Shaping a nanobody against the putative mRNA interferase YoeB

We began with a nanobody, a single antibody domain, that the model could not place reliably anywhere on its target, a putative mRNA interferase YoeB from Bacteroidota.

The target, possibly one domain of the full protein: MEVVYKEKALKDLLYWKKSGDLNAQHKISKLVYDIQLHPKTGLGKPEELKYELSGLWSRKIDKKNRLIYEIHKDCIHILSMLGHYSDK

The starting nanobody: QVQLQESGGGLVQAGGSLRLSCAAAGRIDSRHWMGWFRQAPGKEREFVGTMYLSSGRAYYADSVKGRFIISRDNAKNTVYLQMNSLKPEDTAVYYCAALRISLPILDLEIYWGQGTQVTVSS

All the structures and binding effects here are predictions, not measurements, and they may be mistaken. Residues are numbered sequentially along each chain, without an antibody numbering scheme. At each step a script made substitutions in the best design so far, which I'll call the template, and the result was compared with that template.

Step 1. L108E, in the nanobody's CDR3 loop, left the predicted binding about the same. A hydrophobic side chain became an acidic one, but neither version had a dependable position on the target, so there were no contacts to compare. The template stayed as it was.

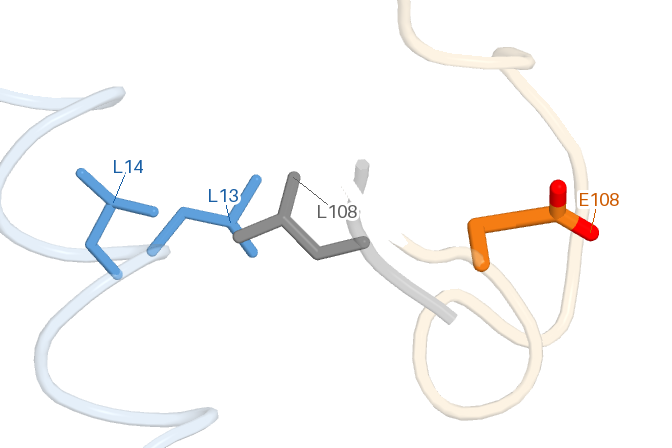
L108E is shown near target L13 and L14, with the old side chain gray, the new one orange and the target's residues blue. Dashes in these pictures mark polar contacts in a single prediction; the discussion ignores those that don't recur across predictions.

Step 2. I105V, also in CDR3, made no real difference to the prediction. Valine is isoleucine shortened by one carbon, and that trim left the placement just as uncertain. It was not kept.

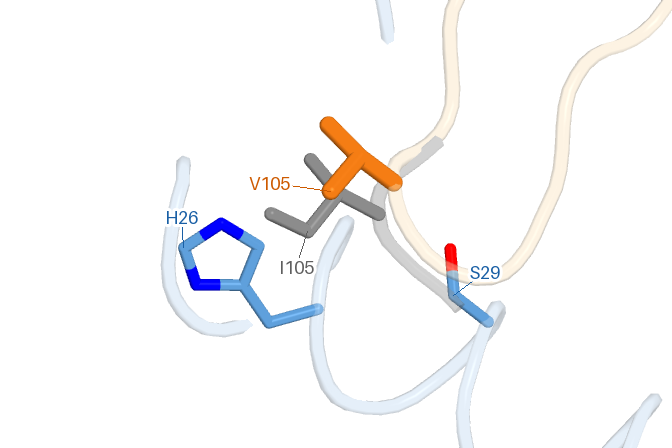
I105V is shown with target H26 and S29.

Step 3. L99F/L108P gave a poorer predicted binder. It put an aromatic ring and a backbone-constraining proline into CDR3 together. With no trustworthy complex before or after, contacts could not tell us which was responsible, and both were dropped.

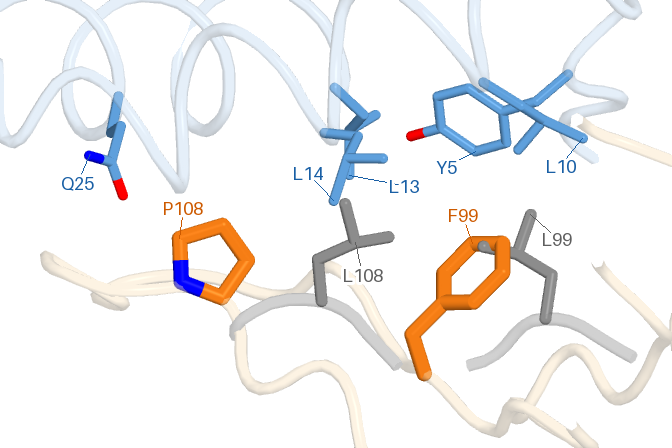
L99F/L108P is shown with target Y5, L10, L13, L14 and Q25.

Step 4. L108I made the nanobody far more likely to bind, by the model. A defined complex now appeared, with I108 resting against L13, L14 and K17 on a target helix. Two leucines and the carbon stretch of a lysine make a natural seat for a hydrophobic side chain. But leucine is equally greasy, so the difference was presumably shape: isoleucine branches closer to the backbone, which may have suited the surface or steadied the loop. This became the template.

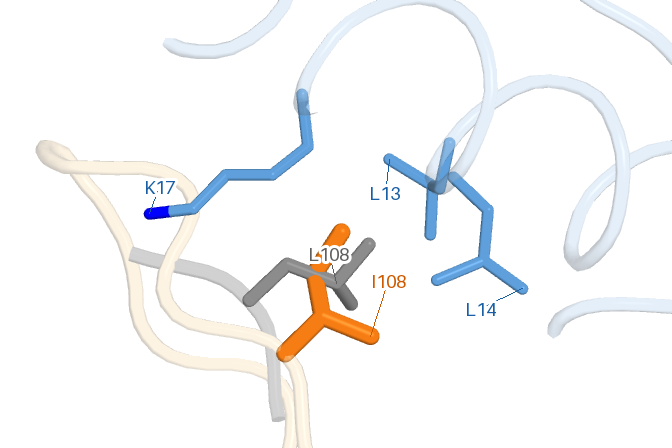
L108I is shown with target L13, L14 and K17.

Step 5. With L106T we got a poorer predicted binder. L106, in CDR3, had lain against target L13 and Q25, whereas the smaller, more polar threonine only grazed K17, Q25 and S29. The neighbouring I105 picked up L13, Q25 and I28, but the nanobody lost R45's salt bridge to target E7, Y59's contact with D74 and P104's backbone hydrogen bond to S29. Threonine seemed too small to hold this spot, and leucine stayed.

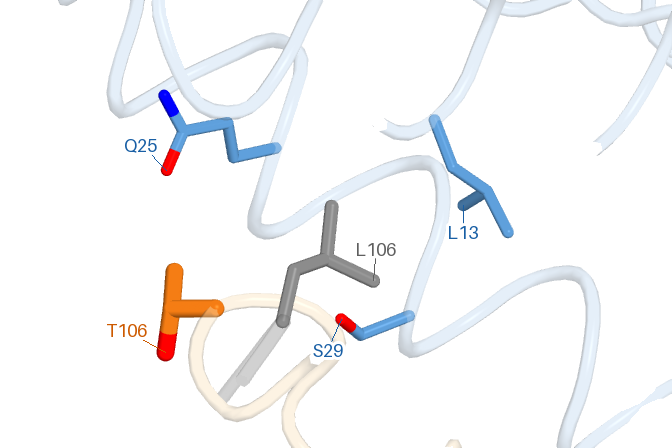
L106T is shown with target L13, Q25 and S29.

Step 6. L106I/I108Y was much less likely to bind, by the model. Both positions had been touching target L13, and after the change the nanobody had no settled placement at all. Tyrosine may have been too bulky at 108, or isoleucine the wrong shape at 106; the pair could not be separated. We kept the template.

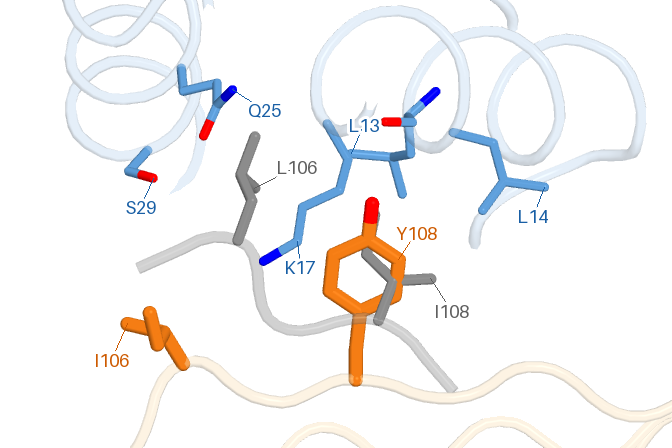
I108Y/L106I is shown with target L13, L14, K17, Q25 and S29, the variant laid onto the earlier design's pose.

Step 7. P104I/I108L produced a far poorer predicted binder. The defined complex dissolved, taking with it P104's backbone hydrogen bond to target S29 and I108's contacts with L13, L14 and K17. Restoring leucine undid step 4, which could be explanation enough, although replacing the proline may also have mattered. Neither was carried forward.

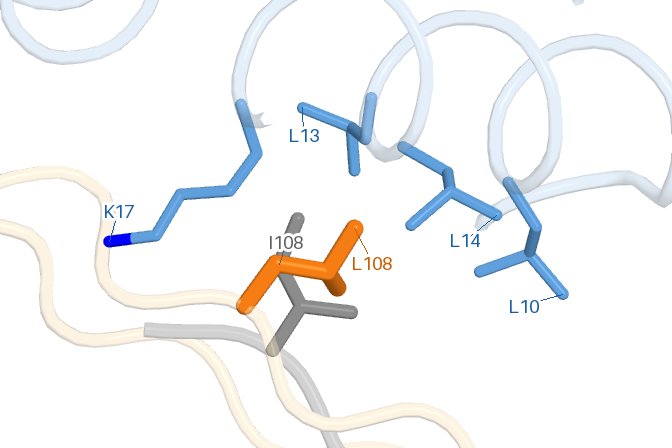
I108L is shown with target L10, L13, L14 and K17.

Step 8. R57K, in CDR2, left the design far less likely to bind, by the model. R57 had formed a salt bridge with D74 in a target loop, and with lysine the whole placement became uncertain. So positive charge alone was not enough. Arginine's longer reach and broad hydrogen-bonding head probably mattered to this template, and it stayed.

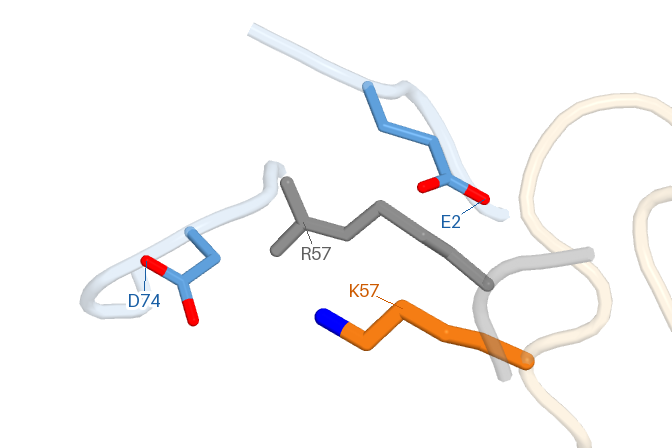
R57K is shown with target E2 and D74.

Step 9. R57F/I110L also gave a much poorer predicted binder. Phenylalanine could not form the salt bridge to target D74, and the CDR3 substitution reshaped a side chain that had sat against target L10 and L14. Again no reliable complex remained. Given step 8, losing the arginine may have sufficed, so we learned little about I110L itself. Both were discarded.

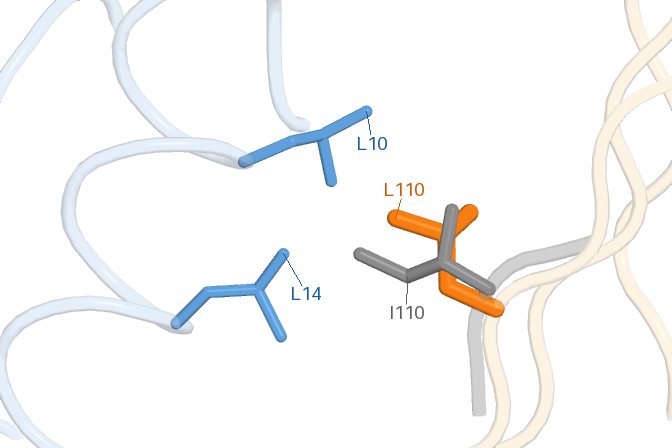
I110L is shown with target L10 and L14, the variant laid onto the earlier design's pose.

Step 10. L106F yielded a far better predicted binder. Where leucine had reached target L13 and Q25, phenylalanine also met W16, K17 and I28, and its backbone made a hydrogen bond to K17. The broad ring apparently filled a largely hydrophobic space between two helical stretches that leucine had only partly occupied. P104's backbone hydrogen bond to target S29 was lost, yet the design came out well ahead and became the template.

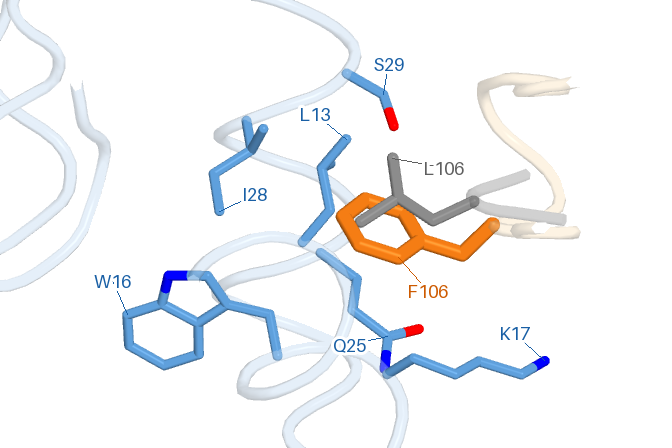
L106F is shown with target L13, W16, K17, Q25, I28 and S29.

Step 11. After P104G/I105V the nanobody was more likely to bind, by the model. Neither new residue did much directly: glycine only brushed target S29, as proline had, and valine gave up isoleucine's faint contact with K17. The gain appeared next door, where the backbone of the nanobody's L103 formed a hydrogen bond to S29. A more flexible loop may have allowed that, but neither substitution can take the credit alone. Both entered the template.

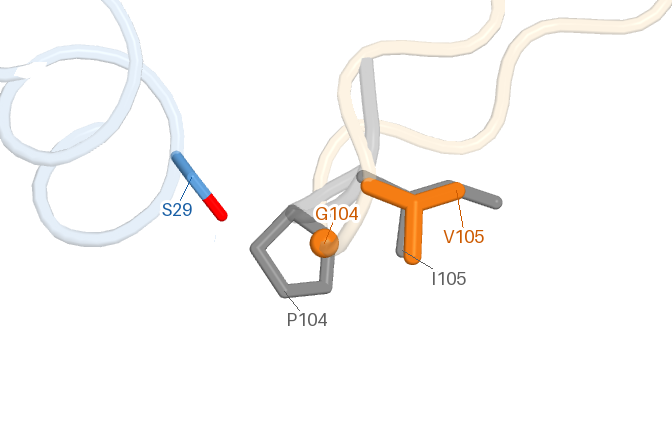
P104G/I105V is shown with target S29.

Step 12. W33T/Y52F was a better predicted binder. In CDR1, W33 had leaned on target E2, and threonine made no lasting contact. In CDR2, Y52 had scarcely reached E2, while phenylalanine lay along E2, V3 and V4, running into a target strand. The nanobody's S55 and Y59 also gained hydrogen bonds to E2. Perhaps removing the bulky tryptophan and the tyrosine hydroxyl together let CDR2 settle closer. The pair was carried forward.

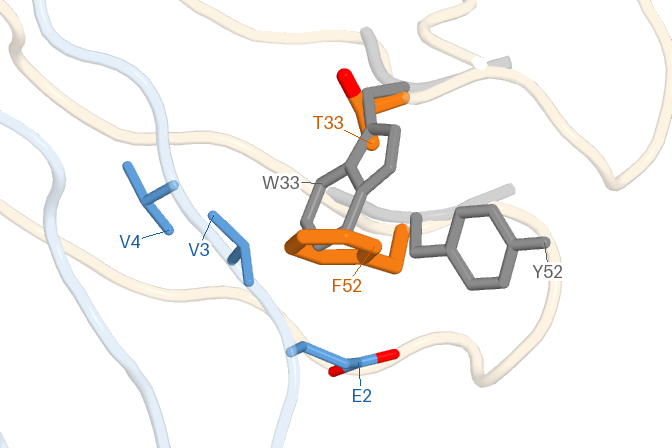
Y52F/W33T is shown with target E2, V3 and V4.

Step 13. D107Q was neither a better nor a poorer predicted binder. This CDR3 aspartate had only skimmed target K17, and glutamine had no consistent partner. An acid near a lysine can look important, but here the charge seemed to contribute little. The template kept D107.

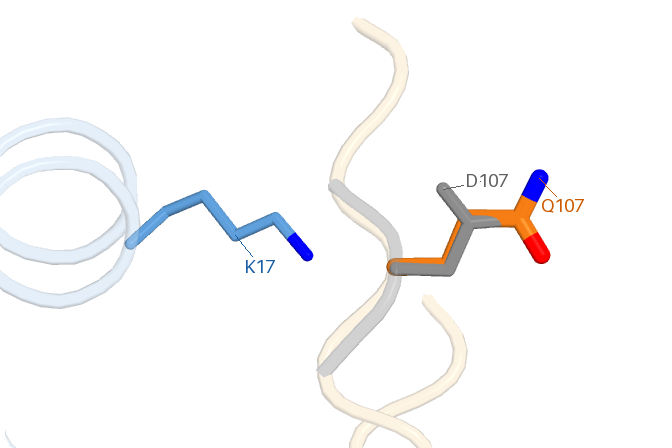
D107Q is shown with target K17.

Step 14. S55K/F106W came out about as likely to bind as the template, by the model. Tryptophan retained the phenylalanine's contacts and added hydrogen bonds to target S29 and the backbone of Q25. In CDR2, however, lysine lost serine's hydrogen bond to target E2 and found no salt bridge in its place. Y59's bond to E2 and F52's contact with V3 went too. A gain and a loss may have cancelled, though neither was tested alone, and the template stood.

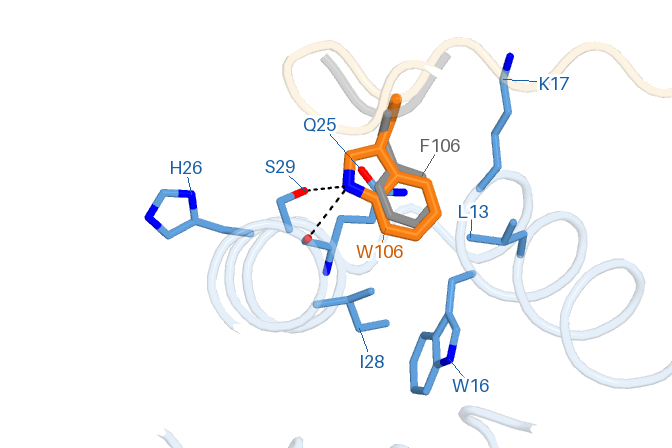
F106W is shown with target L13, W16, K17, Q25, H26, I28 and S29.

Step 15. S55T/R57L made a poorer predicted binder. Threonine kept a hydroxyl but hardly touched target E2, losing serine's hydrogen bond. R57 by now only brushed E2, with no salt bridge to D74, and leucine made no stable contact. Once more the nanobody's Y59 lost its bond to E2 and F52 let go of V3. This suggested that the CDR2 contacts depended on one another, and we kept S55 and R57.

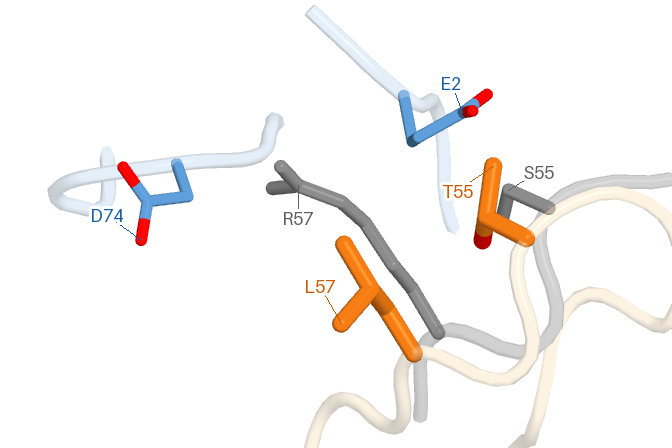
S55T/R57L is shown with target E2 and D74.

Step 16. By the model, S54Y/F106Y was far less likely to bind. The nanobody shifted on the target. Y54, in CDR2, lost serine's light contact with E2, and Y106 left the site around L13 and W16 to graze H26. Framework residues F37 and R45 lost their hold on target K6 and E7, respectively. New contacts from F47 to target E7, R57 to D74 and I101 to S29 evidently did not compensate. The pair was dropped.

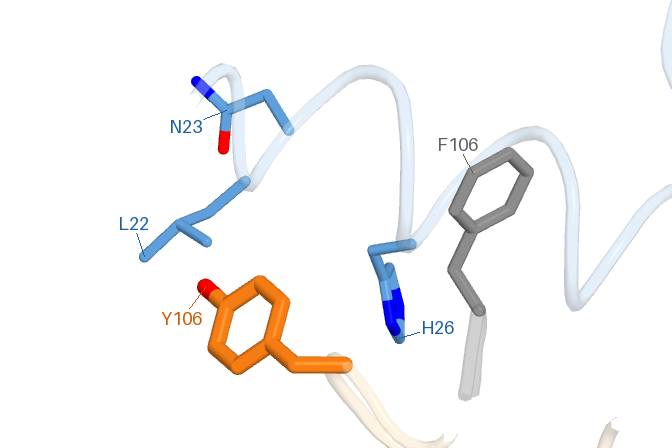
F106Y is shown with target L22, N23 and H26, the old binder laid onto the new pose.

Step 17. F52Y/F106L gave us a much poorer predicted binder. Both positions returned to their starting residues. Y52 still touched target E2 and hydrogen-bonded to the backbone of V3, but no longer lay against V3 and V4, and S55 lost its bond to E2. L106 held only target Q25. Hydrophobic contact thus shrank at both sites, a likely reason for the fall, and both phenylalanines stayed.

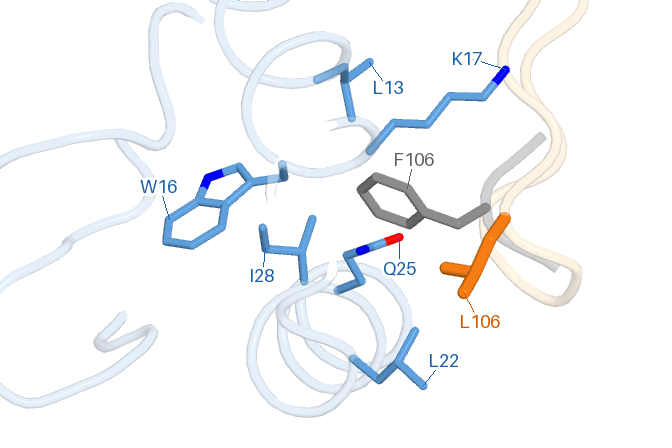
F106L is shown with target L13, W16, K17, L22, Q25 and I28.

Step 18. F106Y on its own left the predicted binding essentially unchanged. Tyrosine kept target L13, W16, K17 and Q25, gave up I28, and made hydrogen bonds to the backbone of L13 and, through its own backbone, to K17. The site therefore tolerated this ring, which points to S54Y, or the combination, as the trouble in step 16. The template retained phenylalanine.

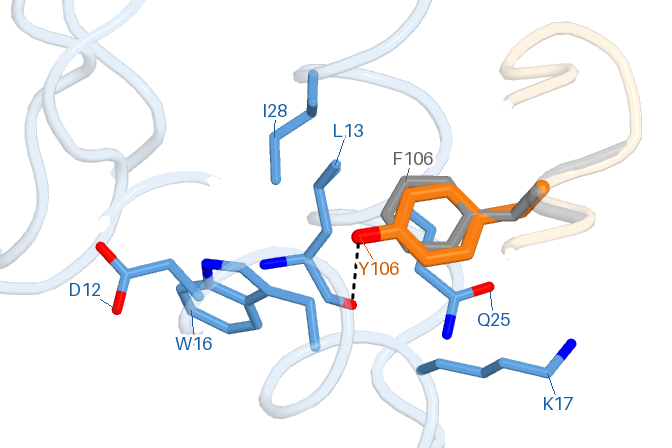
F106Y is shown with target D12, L13, W16, K17, Q25 and I28.

Step 19. F106T was less likely to bind, by the model. Threonine lost the ring's contacts with target L13, W16 and I28 and only skirted K17 and Q25, while the nanobody's L103 lost its backbone hydrogen bond to S29. As in step 5, a small polar residue appeared to leave the space unfilled. It was not kept.

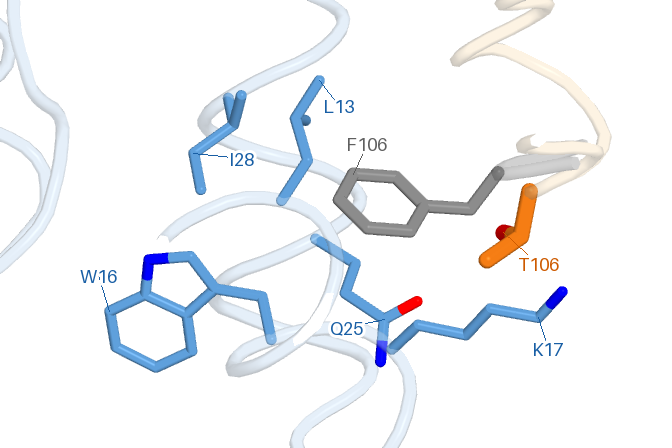
F106T is shown with target L13, W16, K17, Q25 and I28.

The best design overall was the template from step 12, carrying W33T/Y52F/P104G/I105V/L106F/L108I. It was a far better predicted binder than the starting nanobody, and the model was confident of its interface.

Its sequence: QVQLQESGGGLVQAGGSLRLSCAAAGRIDSRHTMGWFRQAPGKEREFVGTMFLSSGRAYYADSVKGRFIISRDNAKNTVYLQMNSLKPEDTAVYYCAALRISLGVFDIEIYWGQGTQVTVSS

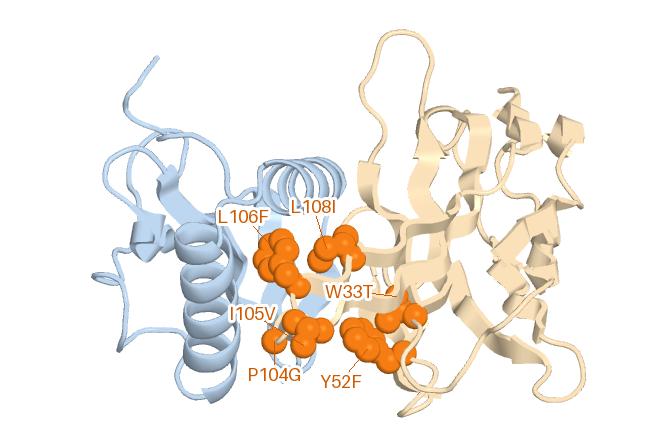
The whole final complex is shown with the target pale blue, the nanobody pale orange and the side chains that differ from the start as orange spheres.

So what did this target want? Above all, the predictions favored well-shaped hydrophobic side chains from CDR3 against its helices. Position 108 did best with isoleucine on target L13, L14 and K17. Position 106 called for an aromatic ring among L13, W16, K17, Q25 and I28, with phenylalanine and tyrosine about equal and tryptophan also fitting. Around these, the nanobody's L99, I110 and W112 covered target L10, I101 met Y5 and L13, and L103 touched V32 and hydrogen-bonded to S29, helped perhaps by the G104/V105 pair.

At the target's N-terminal strand, the predictions favored F52, introduced together with T33, lying along V3 and V4, and the hydroxyl-bearing S55 and Y59 bonding to E2. The nanobody's F47 and T50 added contact with target V4, while framework F37 and the salt-bridging R45 held the region around K6 and E7.

The predictions argued against leucine or glutamate at 108, threonine or leucine at 106, and probably a bulky residue at 54. They also favored leaving S55 and R57 in place, although R57's salt bridge did not persist into the final design. Even substitutions that looked conservative, such as lysine for arginine, could undo the modelled complex.